Biochemist: Let's start with the two sequences. The target is a bacterial acylphosphatase, a small enzyme that hydrolyses acyl phosphates; this may be one domain of it: MSVNEAHIRVHLWIRGRVQGVFFRQSTWQRAQAIGGLRGWVRNLPDGRVEVLAQGTAPAVEALVTFCRQGPPQARVDQLERQDESPRADLAPFDMIA
The starting binder is a nanobody: QVQLVESGGGLVQAGGSLRLSCTASGRTISTDDVAWFRQAPGKERDRVSAIFGGGGSTWYHDSVKGRFTISRDNAKNTVYLQMNSLKPEDTAVYYCAAGKIVVGTGPSSWKYWGQGTQVTVSS

Predicted starting complex, target first:
């Protein structure tokens, strides 16, 4: 990790009509477009979408901004955010089960 | 009517610099994702750089990283691409693209396009 590329880590839980509307895939595609992000997105059994993202603050915030809106067919009722200390334990951003 | 107009292209010697501008009318692009694409003869249109809404994150293709800088001037509704240390391989038509849809990296992900500006780098 470089001091000049200080990273942040955010953990998100997204509630609403967020499954079955390409939310997980669209989040992954947004992360690829932004670049420089590590972490994952998954659907939870209770109907939420969960995201863990790490990267520079601007990159992470660009992803969070997308997650607040969601893809066109989604309705985001709530987004819970938890900031965490960055760690060197994440693969490049991908979808997981 | 939305228009993106690129300017600043031209002929330059290798090692030289150019600054491209993309100015929008009919739409405020201050919170948009904006990208520069380029297309050389016989090649696909490839994303060169992007600046993203929501945080101002920037992205650069590896072939231009360290040489090109994307920036945004919201007061002028304009995005710039500063191109330094130009190489003959940078010769292409450069296109500005904008949108709020941020799923994917390819040209089909972008809604608004300029007509392009030619950049030619001679050896």
């Amino acid at each position: 990790m470089s001091v000049n590329e200080a990273h942040i880590r955010v953990h998100l839980w997204i509630r609403g009509r967020v499954q079955g509307v390409f939310f997980r895939q669209s989040t992954w595609q947004r992360a690829q477009a932004i670049g420089g992000l590590r972490g994952w997105v998954r659907n939870l059994p209770d109907g939420r979408v969960e995201v863990l993202a790490q990267g520079t603050a601007p990159a992470v915030e660009a992803l969070v901004t997308f997650c607040r809106q969601g893809p066109p067919q989604a309705r985001v009722d709530q987004l819970e955010r938890q900031d965490e200390s960055p760690r060197a334990d994440l693969a490049p951003f991908d979808m997981i089960a | 009517q939305v228009q993106l107009v690129e300017s600043g292209g031209g002929l330059v010697q290798a090692g030289g610099s150019l600054r491209l501008s993309c100015t929008a009318s009919g739409r405020t692009i201050s919170t948009d994702d904006v990208a520069w694409f380029r297309q050389a003869p016989g090649k696909e249109r490839d994303r060169v750089s992007a600046i993203f809404g929501g945080g101002g994150s920037t992205w650069y293709h590896d072939s231009v990283k360290g040489r090109f800088t994307i920036s945004r001037d919201n007061a002028k509704n304009t995005v710039y691409l500063q191109m330094n240390s130009l190489k003959p391989e940078d010769t292409a038509v450069y296109y500005c693209a904008a949108g709020k849809i941020v799923v994917g990296t390819g040209p089909s992900s972008w809604k608004y396009w300029g007509q392009g500006t030619q950049v030619t780098v001679s050896s």
How does it sit?

Structural biologist: Residues are numbered straight along each chain, not by an antibody scheme. Keep in mind that every structure and every binding outcome we discuss is computed; none has been measured. In the starting model, the binder covers a mostly helical patch of the target. Its Asp33, in CDR1, forms a salt bridge with the target's Arg30. Its framework Arg47 uses its side chain to hydrogen-bond to the backbone of the target's Ala33, and also lies against that residue. From CDR2, Phe52 covers the target's Ala33 and Ile34, while Ser57 meets Pro58 and Ala59. From CDR3, Val103 reaches the target's Ser26, Gln29 and Phe66, and Thr105 rests on Ala33.

Biochemist: Take F52T in CDR2. Could you give me your best estimate of whether it strengthens, weakens or preserves binding to the target?

Structural biologist: Phe52 lies on the target's Ala33 and Ile34. By this estimate the edit weakens binding, so the template is unchanged. The model finds no reliable placement for Thr52. Threonine is smaller and more polar than phenylalanine, so it probably covers those two nonpolar residues less well.

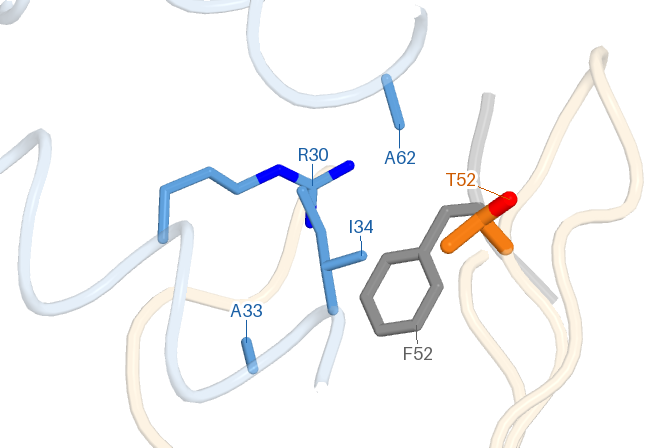
Close-up of F52T, with the old side chain in gray, the new one in orange and the target's Arg30, Ala33, Ile34 and Ala62 in blue. In every panel, a dashed line is a polar contact in that particular model; the discussion ignores those that don't recur across predictions.

Biochemist: Now CDR3. True or false: compared with the template, V102W plus V103W changes predicted binding very little.

Structural biologist: Val102 only grazes the target's Arg30 and Ala33, while Val103 sits against Ser26, Gln29 and Phe66. False; predicted binding deteriorates, and the template stays. Neither tryptophan gets a trustworthy position. Two much larger side chains may simply not fit where two valines did, though the pair can't tell us which one matters more.

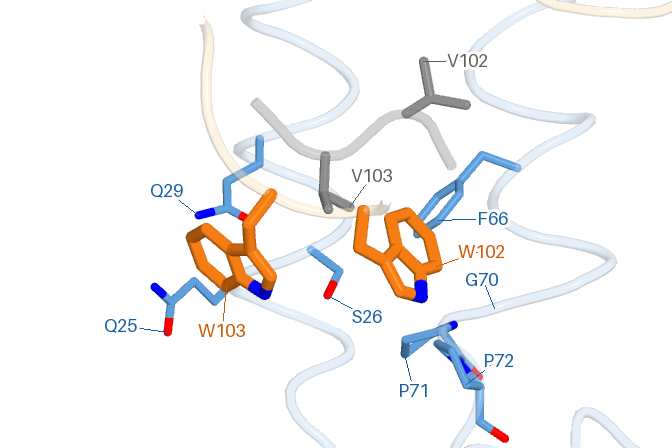
Close-up of V102W and V103W, laid onto the earlier design's pose, with the target's Gln25, Ser26, Gln29, Phe66, Gly70, Pro71 and Pro72.

Biochemist: Same two positions, V102D plus V103H. Any predicted binding penalty?

Structural biologist: The valines' contacts are as before: a light touch on the target's Arg30 and Ala33 from 102, and firmer contact with Ser26, Gln29 and Phe66 from 103. Yes, a penalty is predicted, and the template holds. The model can't place either new residue with confidence. An acid near Arg30 sounds attractive, but both edits also give up nonpolar surface, which may cost more here.

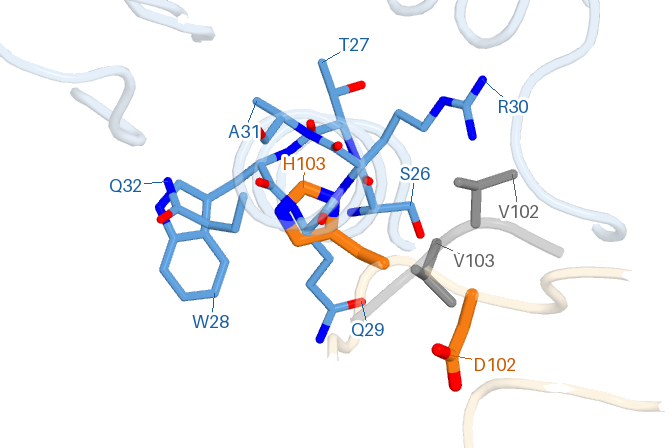
Close-up of V102D and V103H, laid onto the earlier design's pose, with the target's Ser26, Thr27, Trp28, Gln29, Arg30, Ala31 and Gln32.

Biochemist: If the F52Y plus V102A variant were made, would you expect it to lose grip on the target?

Structural biologist: Phe52 covers the target's Ala33 and Ile34, and Val102 brushes Arg30 and Ala33. Yes, its grip is expected to loosen, so we keep the template. Neither new side chain settles convincingly. Tyrosine adds a polar hydroxyl and alanine removes bulk; either could hurt, and this design doesn't separate them.

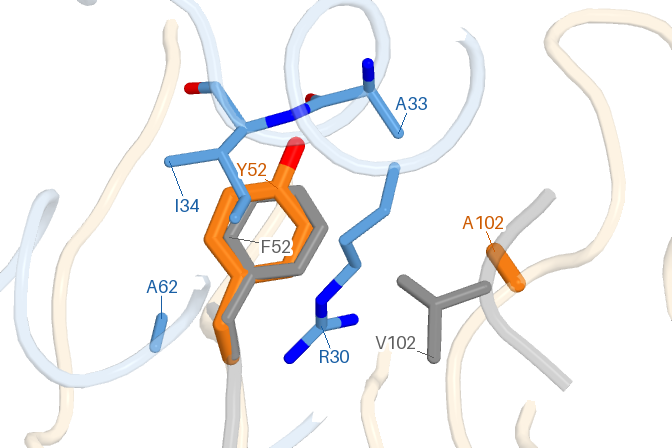
Close-up of F52Y and V102A, laid onto the earlier design's pose, with the target's Arg30, Ala33, Ile34 and Ala62.

Biochemist: My supervisor asked me to check G54T plus S57G, so I would be grateful for your help: is that version predicted to be a better binder than the template?

Structural biologist: Gly54 lightly touches the target's Glu61 and Thr65; Ser57 rests on Pro58 and Ala59. No, it's predicted to be a poorer binder, and it isn't carried forward. Both new residues are left without a dependable pose. Glycine at 57 has no side chain to offer Pro58 and Ala59, which may contribute, but G54T came along with it.

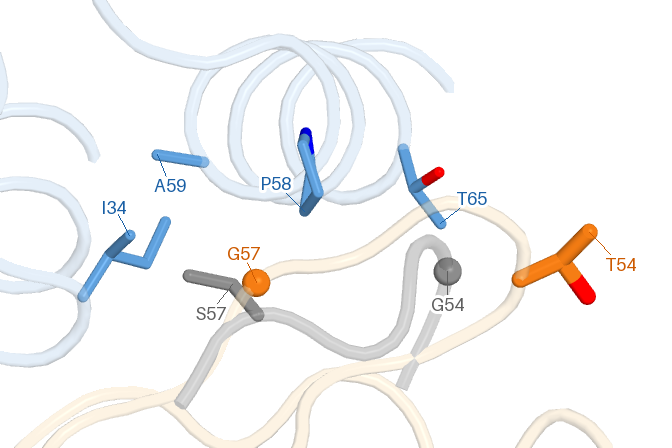
Close-up of G54T and S57G, with the target's Ile34, Pro58, Ala59 and Thr65.

Biochemist: What verdict would you give G99A plus P107V, both in CDR3, for predicted binding?

Structural biologist: Neither Gly99 nor Pro107 has a lasting contact with the target. Favourable; predicted binding goes up by a large margin, and this design becomes the template. The new residues don't touch the target steadily either. Elsewhere, the binder's Ile101 now lies against the target's Arg30, while Thr105 eases off Ala33. That trade doesn't explain so large a gain. Replacing a flexible glycine and a rigid proline may help the loop hold its shape, but that is a guess about the pair.

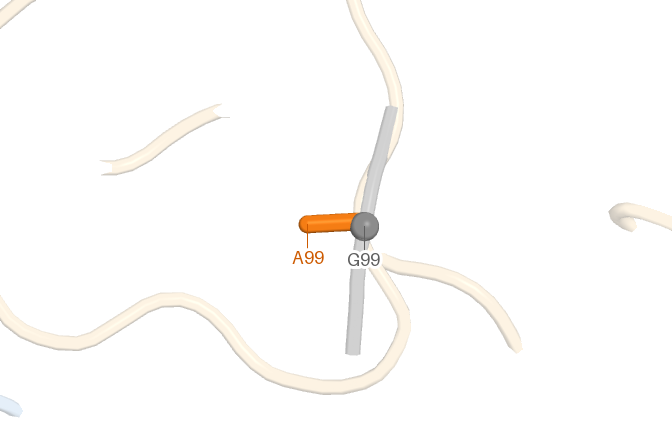
Close-up of G99A, where no target residue is close enough to be drawn.

Biochemist: From that new template, F52R plus G53A. Your best estimate: does it strengthen, weaken or preserve binding?

Structural biologist: Phe52 still covers the target's Ala33 and Ile34, and Gly53 skims Arg30 and Ala62. It weakens binding severely, by this estimate, and the template remains. No credible position emerges for either residue. A positive charge at 52 suits nonpolar neighbours poorly and lies near the target's own Arg30, a likely problem, though G53A may share the blame.

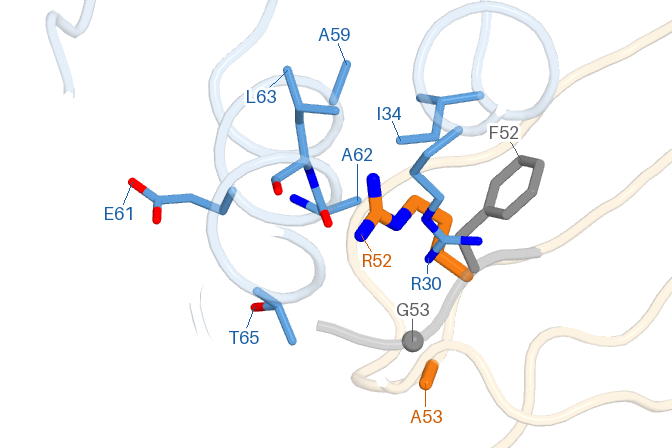
Close-up of F52R and G53A, laid onto the earlier design's pose, with the target's Arg30, Ile34, Ala59, Glu61, Ala62, Leu63 and Thr65.

Biochemist: True or false: compared with the template, F52M plus G56V changes predicted binding very little.

Structural biologist: Phe52 has its usual place on the target's Ala33 and Ile34, and Gly56 just reaches Pro58. False; predicted binding deteriorates badly, so the edits are dropped. Yet the contacts look respectable: Met52 still covers Ala33 and Ile34, Val56 rests on Pro58, and the binder's Trp59 picks up the target's Gly35. Only Ser57's contact with Ala59 goes. The contacts don't account for a drop this large.

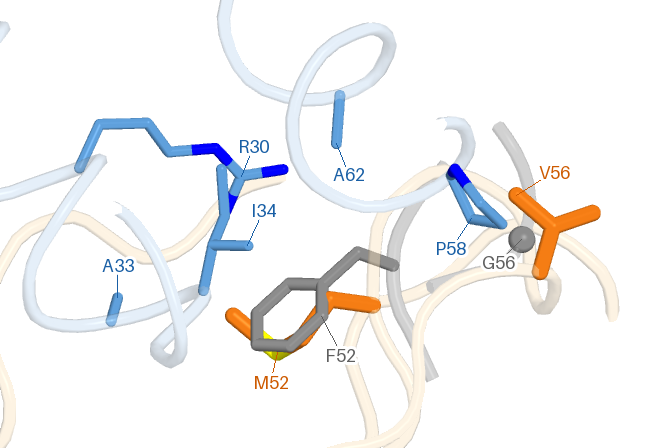
Close-up of F52M and G56V, with the target's Arg30, Ala33, Ile34, Pro58 and Ala62.

Biochemist: And F52A plus K100L: any predicted binding penalty?

Structural biologist: Phe52 covers the target's Ala33 and Ile34, whereas Lys100 has only slight contact with Gln69. Yes, a heavy penalty is predicted, and the template stands. Both replacements are poorly defined in the model. Alanine leaves much less surface to cover Ala33 and Ile34, a plausible cause, but K100L can't be excluded.

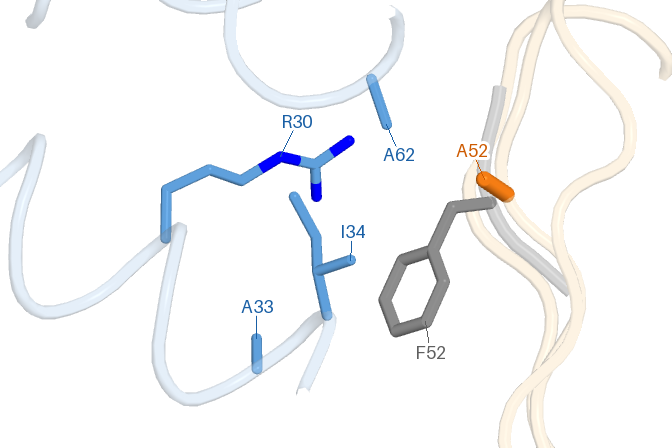
Close-up of F52A, laid onto the earlier design's pose, with the target's Arg30, Ala33, Ile34 and Ala62.

Biochemist: T105Y goes in alone. If it were made, would you expect it to lose grip on the target?

Structural biologist: In this template Thr105 makes marginal contact with the target's Gln32 and Ala33. Yes, its grip is expected to loosen a great deal, so the template is kept. Tyr105 has no placement worth trusting. As this is a single edit, the loss belongs to it; tyrosine's size is the likeliest reason.

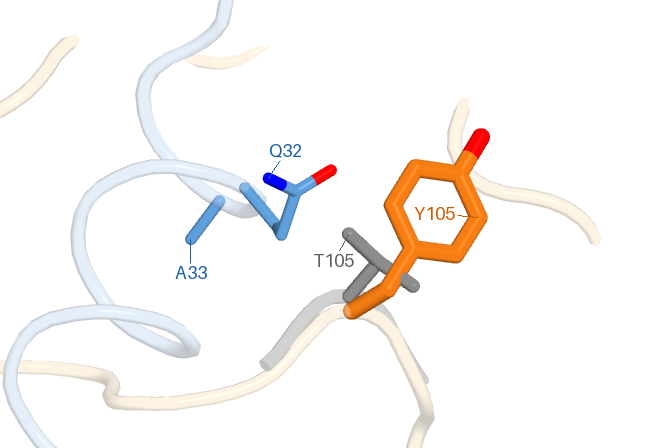
Close-up of T105Y, with the target's Gln32 and Ala33.

Biochemist: My supervisor also wants G54V checked. Is it predicted to be a better binder than the template?

Structural biologist: Gly54's backbone hydrogen-bonds to the target's Thr65. Yes, it's predicted to be the better binder, by a clear margin, and it is the new template. Oddly, Val54 has no lasting contact with the target, and that hydrogen bond is gone. The contacts don't explain the gain. Valine is less flexible than glycine, so a steadier CDR2 is possible, but unproven.

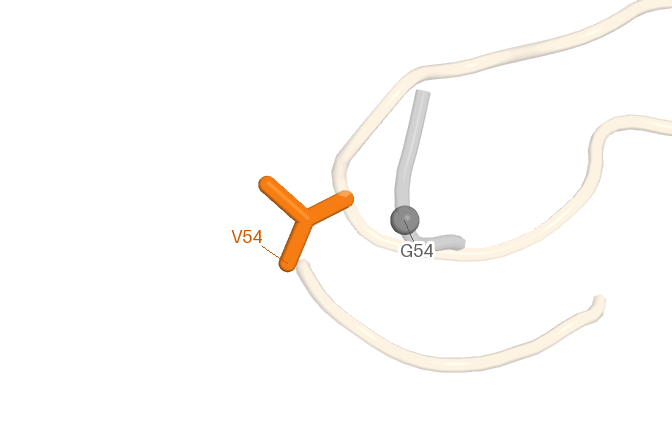
Close-up of G54V, with the old binder laid onto the new pose and no target residue close enough to be drawn.

Biochemist: What verdict for G55R plus S57N, in terms of predicted binding?

Structural biologist: Gly55 barely meets the target's Pro58, and Ser57 rests on Pro58 and Ala59. Unfavourable; predicted binding falls sharply, and the template doesn't change. The model is unsure where either new residue goes. Both are larger than what they replace, and arginine is much larger, so crowding is a reasonable suspicion for the pair.

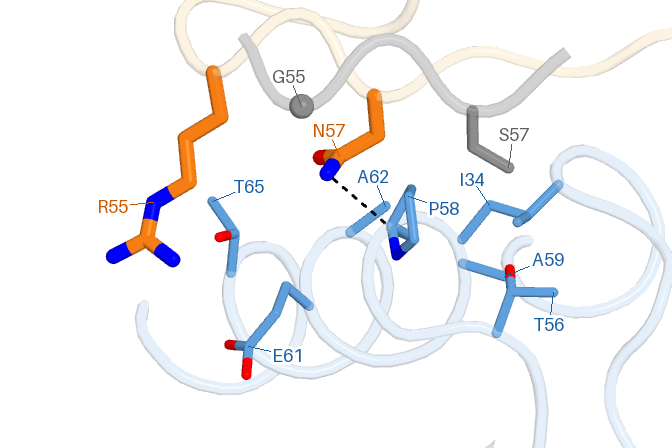
Close-up of G55R and S57N, with the target's Ile34, Thr56, Pro58, Ala59, Glu61, Ala62 and Thr65.

Biochemist: I101L plus V103L next. Does your best estimate say it strengthens, weakens or preserves binding?

Structural biologist: Ile101 sits on the target's Arg30 and Phe66, and Val103 on Gln29, Arg30 and Phe66. It strengthens binding, by this estimate, and clearly so; both edits enter the template. The leucines keep all of those contacts. The binder's Thr105 gains Gln32, while Arg47 loses its packing on Ala33 and Ser57 its contact with Ala59. Leucine stays nonpolar, and at 103 it is slightly larger than valine, which may improve the fit. The two edits share the credit.

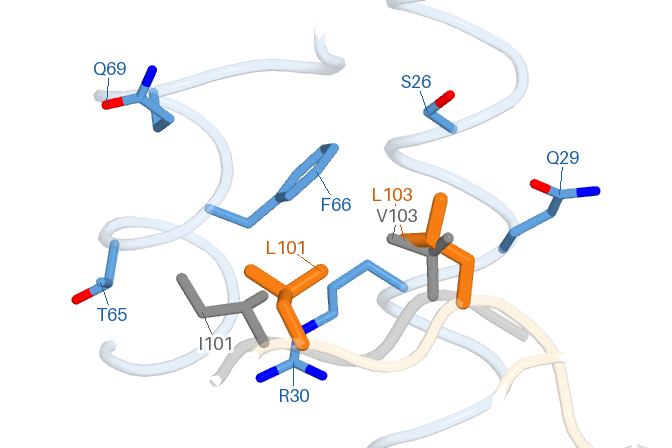
Close-up of I101L and V103L, with the target's Ser26, Gln29, Arg30, Thr65, Phe66 and Gln69.

Biochemist: True or false: F52M plus W59K leaves predicted binding about where the template has it.

Structural biologist: Phe52 covers the target's Ala33 and Ile34; Trp59 has a faint contact with Ile34 and Gly35. False; predicted binding deteriorates greatly, and the template survives. This time Met52 has no dependable pose, and nor does Lys59. Swapping an aromatic side chain for a charged one beside Ile34 may hurt, but the two edits can't be untangled.

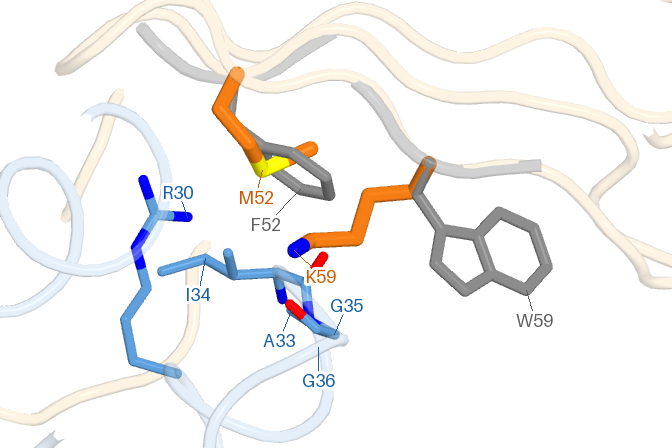
Close-up of F52M and W59K, laid onto the earlier design's pose, with the target's Arg30, Ala33, Ile34, Gly35 and Gly36.

Biochemist: S57G plus L103V puts the original valine back at 103. Any predicted binding penalty?

Structural biologist: Ser57 now touches only the target's Pro58, while Leu103 covers Gln29, Arg30 and Phe66. Yes, a severe penalty is predicted, and the template keeps both residues. Neither replacement is placed with any certainty. Each edit removes some side chain, so lost contact surface is a fair inference, with no way to divide it between them.

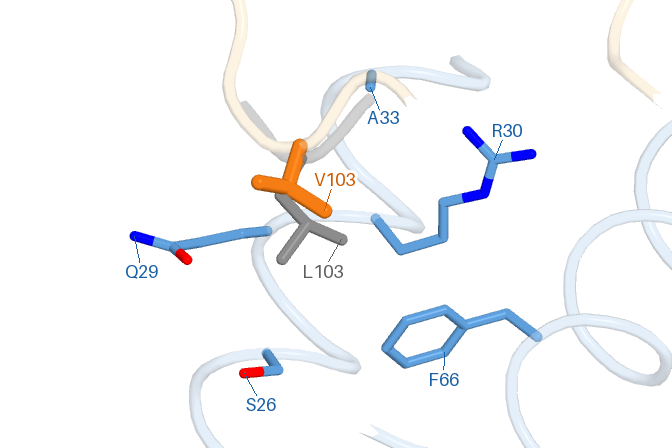
Close-up of L103V, with the target's Ser26, Gln29, Arg30, Ala33 and Phe66.

Biochemist: If D33G plus T105S were made, would you expect a loss of grip?

Structural biologist: Asp33 holds the salt bridge to the target's Arg30, and Thr105 rests on Gln32. Yes, its grip is expected to loosen drastically, so the template stays put. Gly33 and Ser105 both lack a convincing position. Glycine cannot replace aspartate's charge, the probable weak point, although T105S may add to the damage.

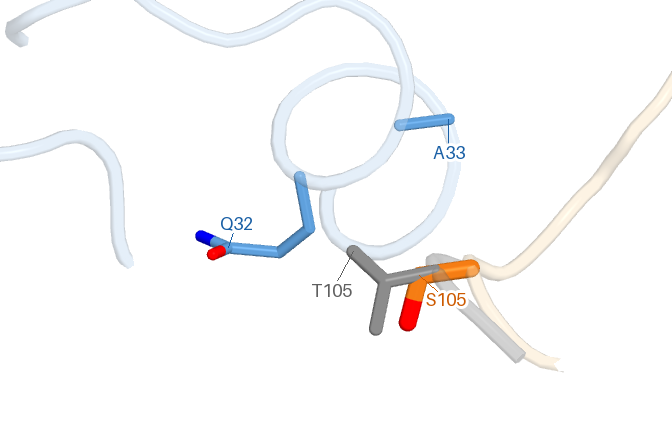
Close-up of T105S, laid onto the earlier design's pose, with the target's Gln32 and Ala33.

Biochemist: My supervisor asks about D33L plus L103G too. Is it predicted to be a better binder than the template?

Structural biologist: Again Asp33 pairs with the target's Arg30, and Leu103 covers Gln29, Arg30 and Phe66. No, it's predicted to be a far poorer binder, and the template is retained. The model commits to no pose for either new residue. One edit removes a charge that Arg30 was paired with, the other an entire nonpolar side chain; both losses probably count.

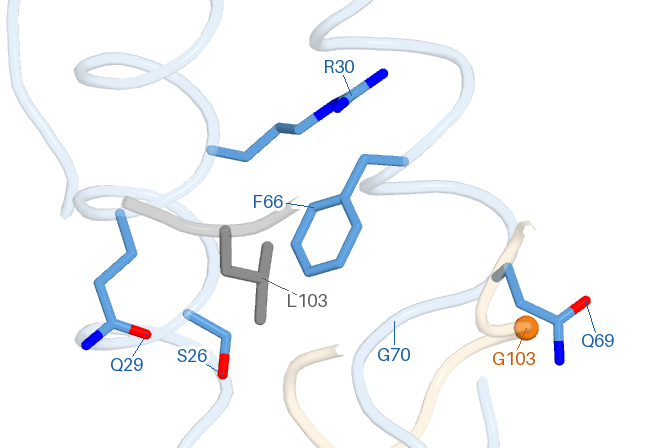
Close-up of L103G, laid onto the earlier design's pose, with the target's Ser26, Gln29, Arg30, Phe66, Gln69 and Gly70.

Biochemist: And your verdict on V102L alone, for predicted binding?

Structural biologist: Val102's backbone hydrogen-bonds to the target's Arg30. Unfavourable; predicted binding drops steeply, and the template is untouched. Leu102 can't be placed reliably. Leucine could in principle make the same backbone bond, so its slightly larger side chain may disturb the fit.

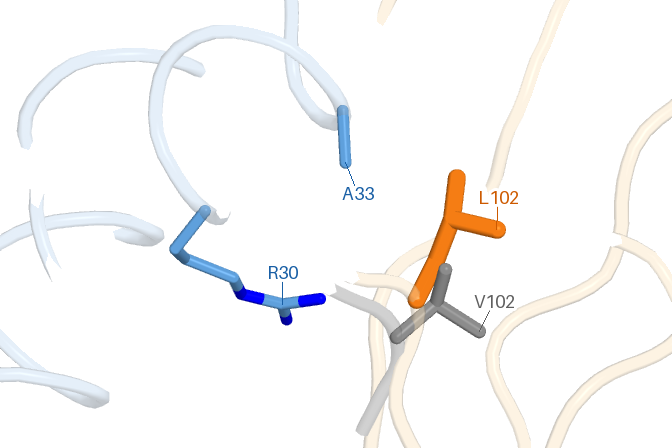
Close-up of V102L, with the target's Arg30 and Ala33.

Biochemist: So where does that leave us?

Structural biologist: That was the last design. The best by prediction is the template set by I101L plus V103L, which also carries G99A, P107V and G54V. It is predicted to bind far better than the starting design: QVQLVESGGGLVQAGGSLRLSCTASGRTISTDDVAWFRQAPGKERDRVSAIFGVGGSTWYHDSVKGRFTISRDNAKNTVYLQMNSLKPEDTAVYYCAAAKLVLGTGVSSWKYWGQGTQVTVSS

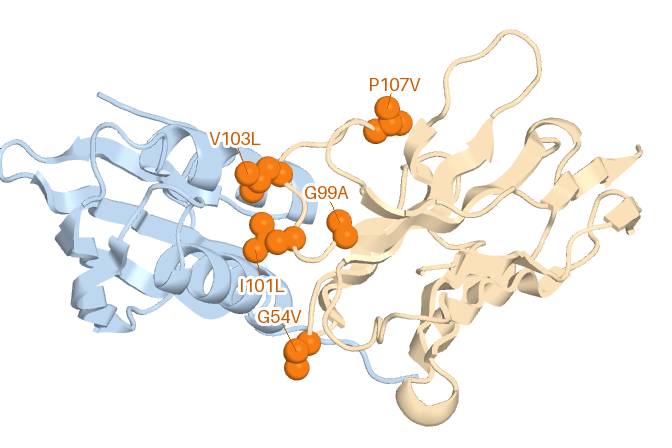
The whole final complex, with the target in pale blue, the binder in pale orange and the side chains that differ from the start as orange spheres.

Biochemist: What does this target want from a binder, then?

Structural biologist: At 52, the predictions favor phenylalanine over the target's Ala33 and Ile34. Threonine alone is predicted to weaken binding, and tyrosine, arginine, methionine and alanine all fared badly in company with other edits. At 33, they favor an acid facing the target's Arg30; both replacements lost the charge and did much worse, though never as single edits.

In CDR3, they favor medium-sized nonpolar side chains: leucine at 101 and 103, credited jointly, and valine at 102, where even leucine alone is predicted to be costly. Keep threonine at 105, since tyrosine alone did much worse. Serine at 57 looks worth keeping beside the target's Pro58, although glycine and asparagine were only tried in pairs. Arg47 and Gly104 were never varied; in the final model, Arg47's side chain bonds to the backbone of the target's Ala33, and Gly104 pairs backbone to backbone with Gln29.

Away from direct contact, valine at 54 helps by itself in the predictions, and alanine at 99 with valine at 107 helps as a pair. What to avoid is charge or lost bulk at 52, loss of the acid at 33, and oversized or polar residues in the middle of CDR3. And a tidy set of contacts is no guarantee: F52M plus G56V kept most of its contacts and was still predicted to bind far worse.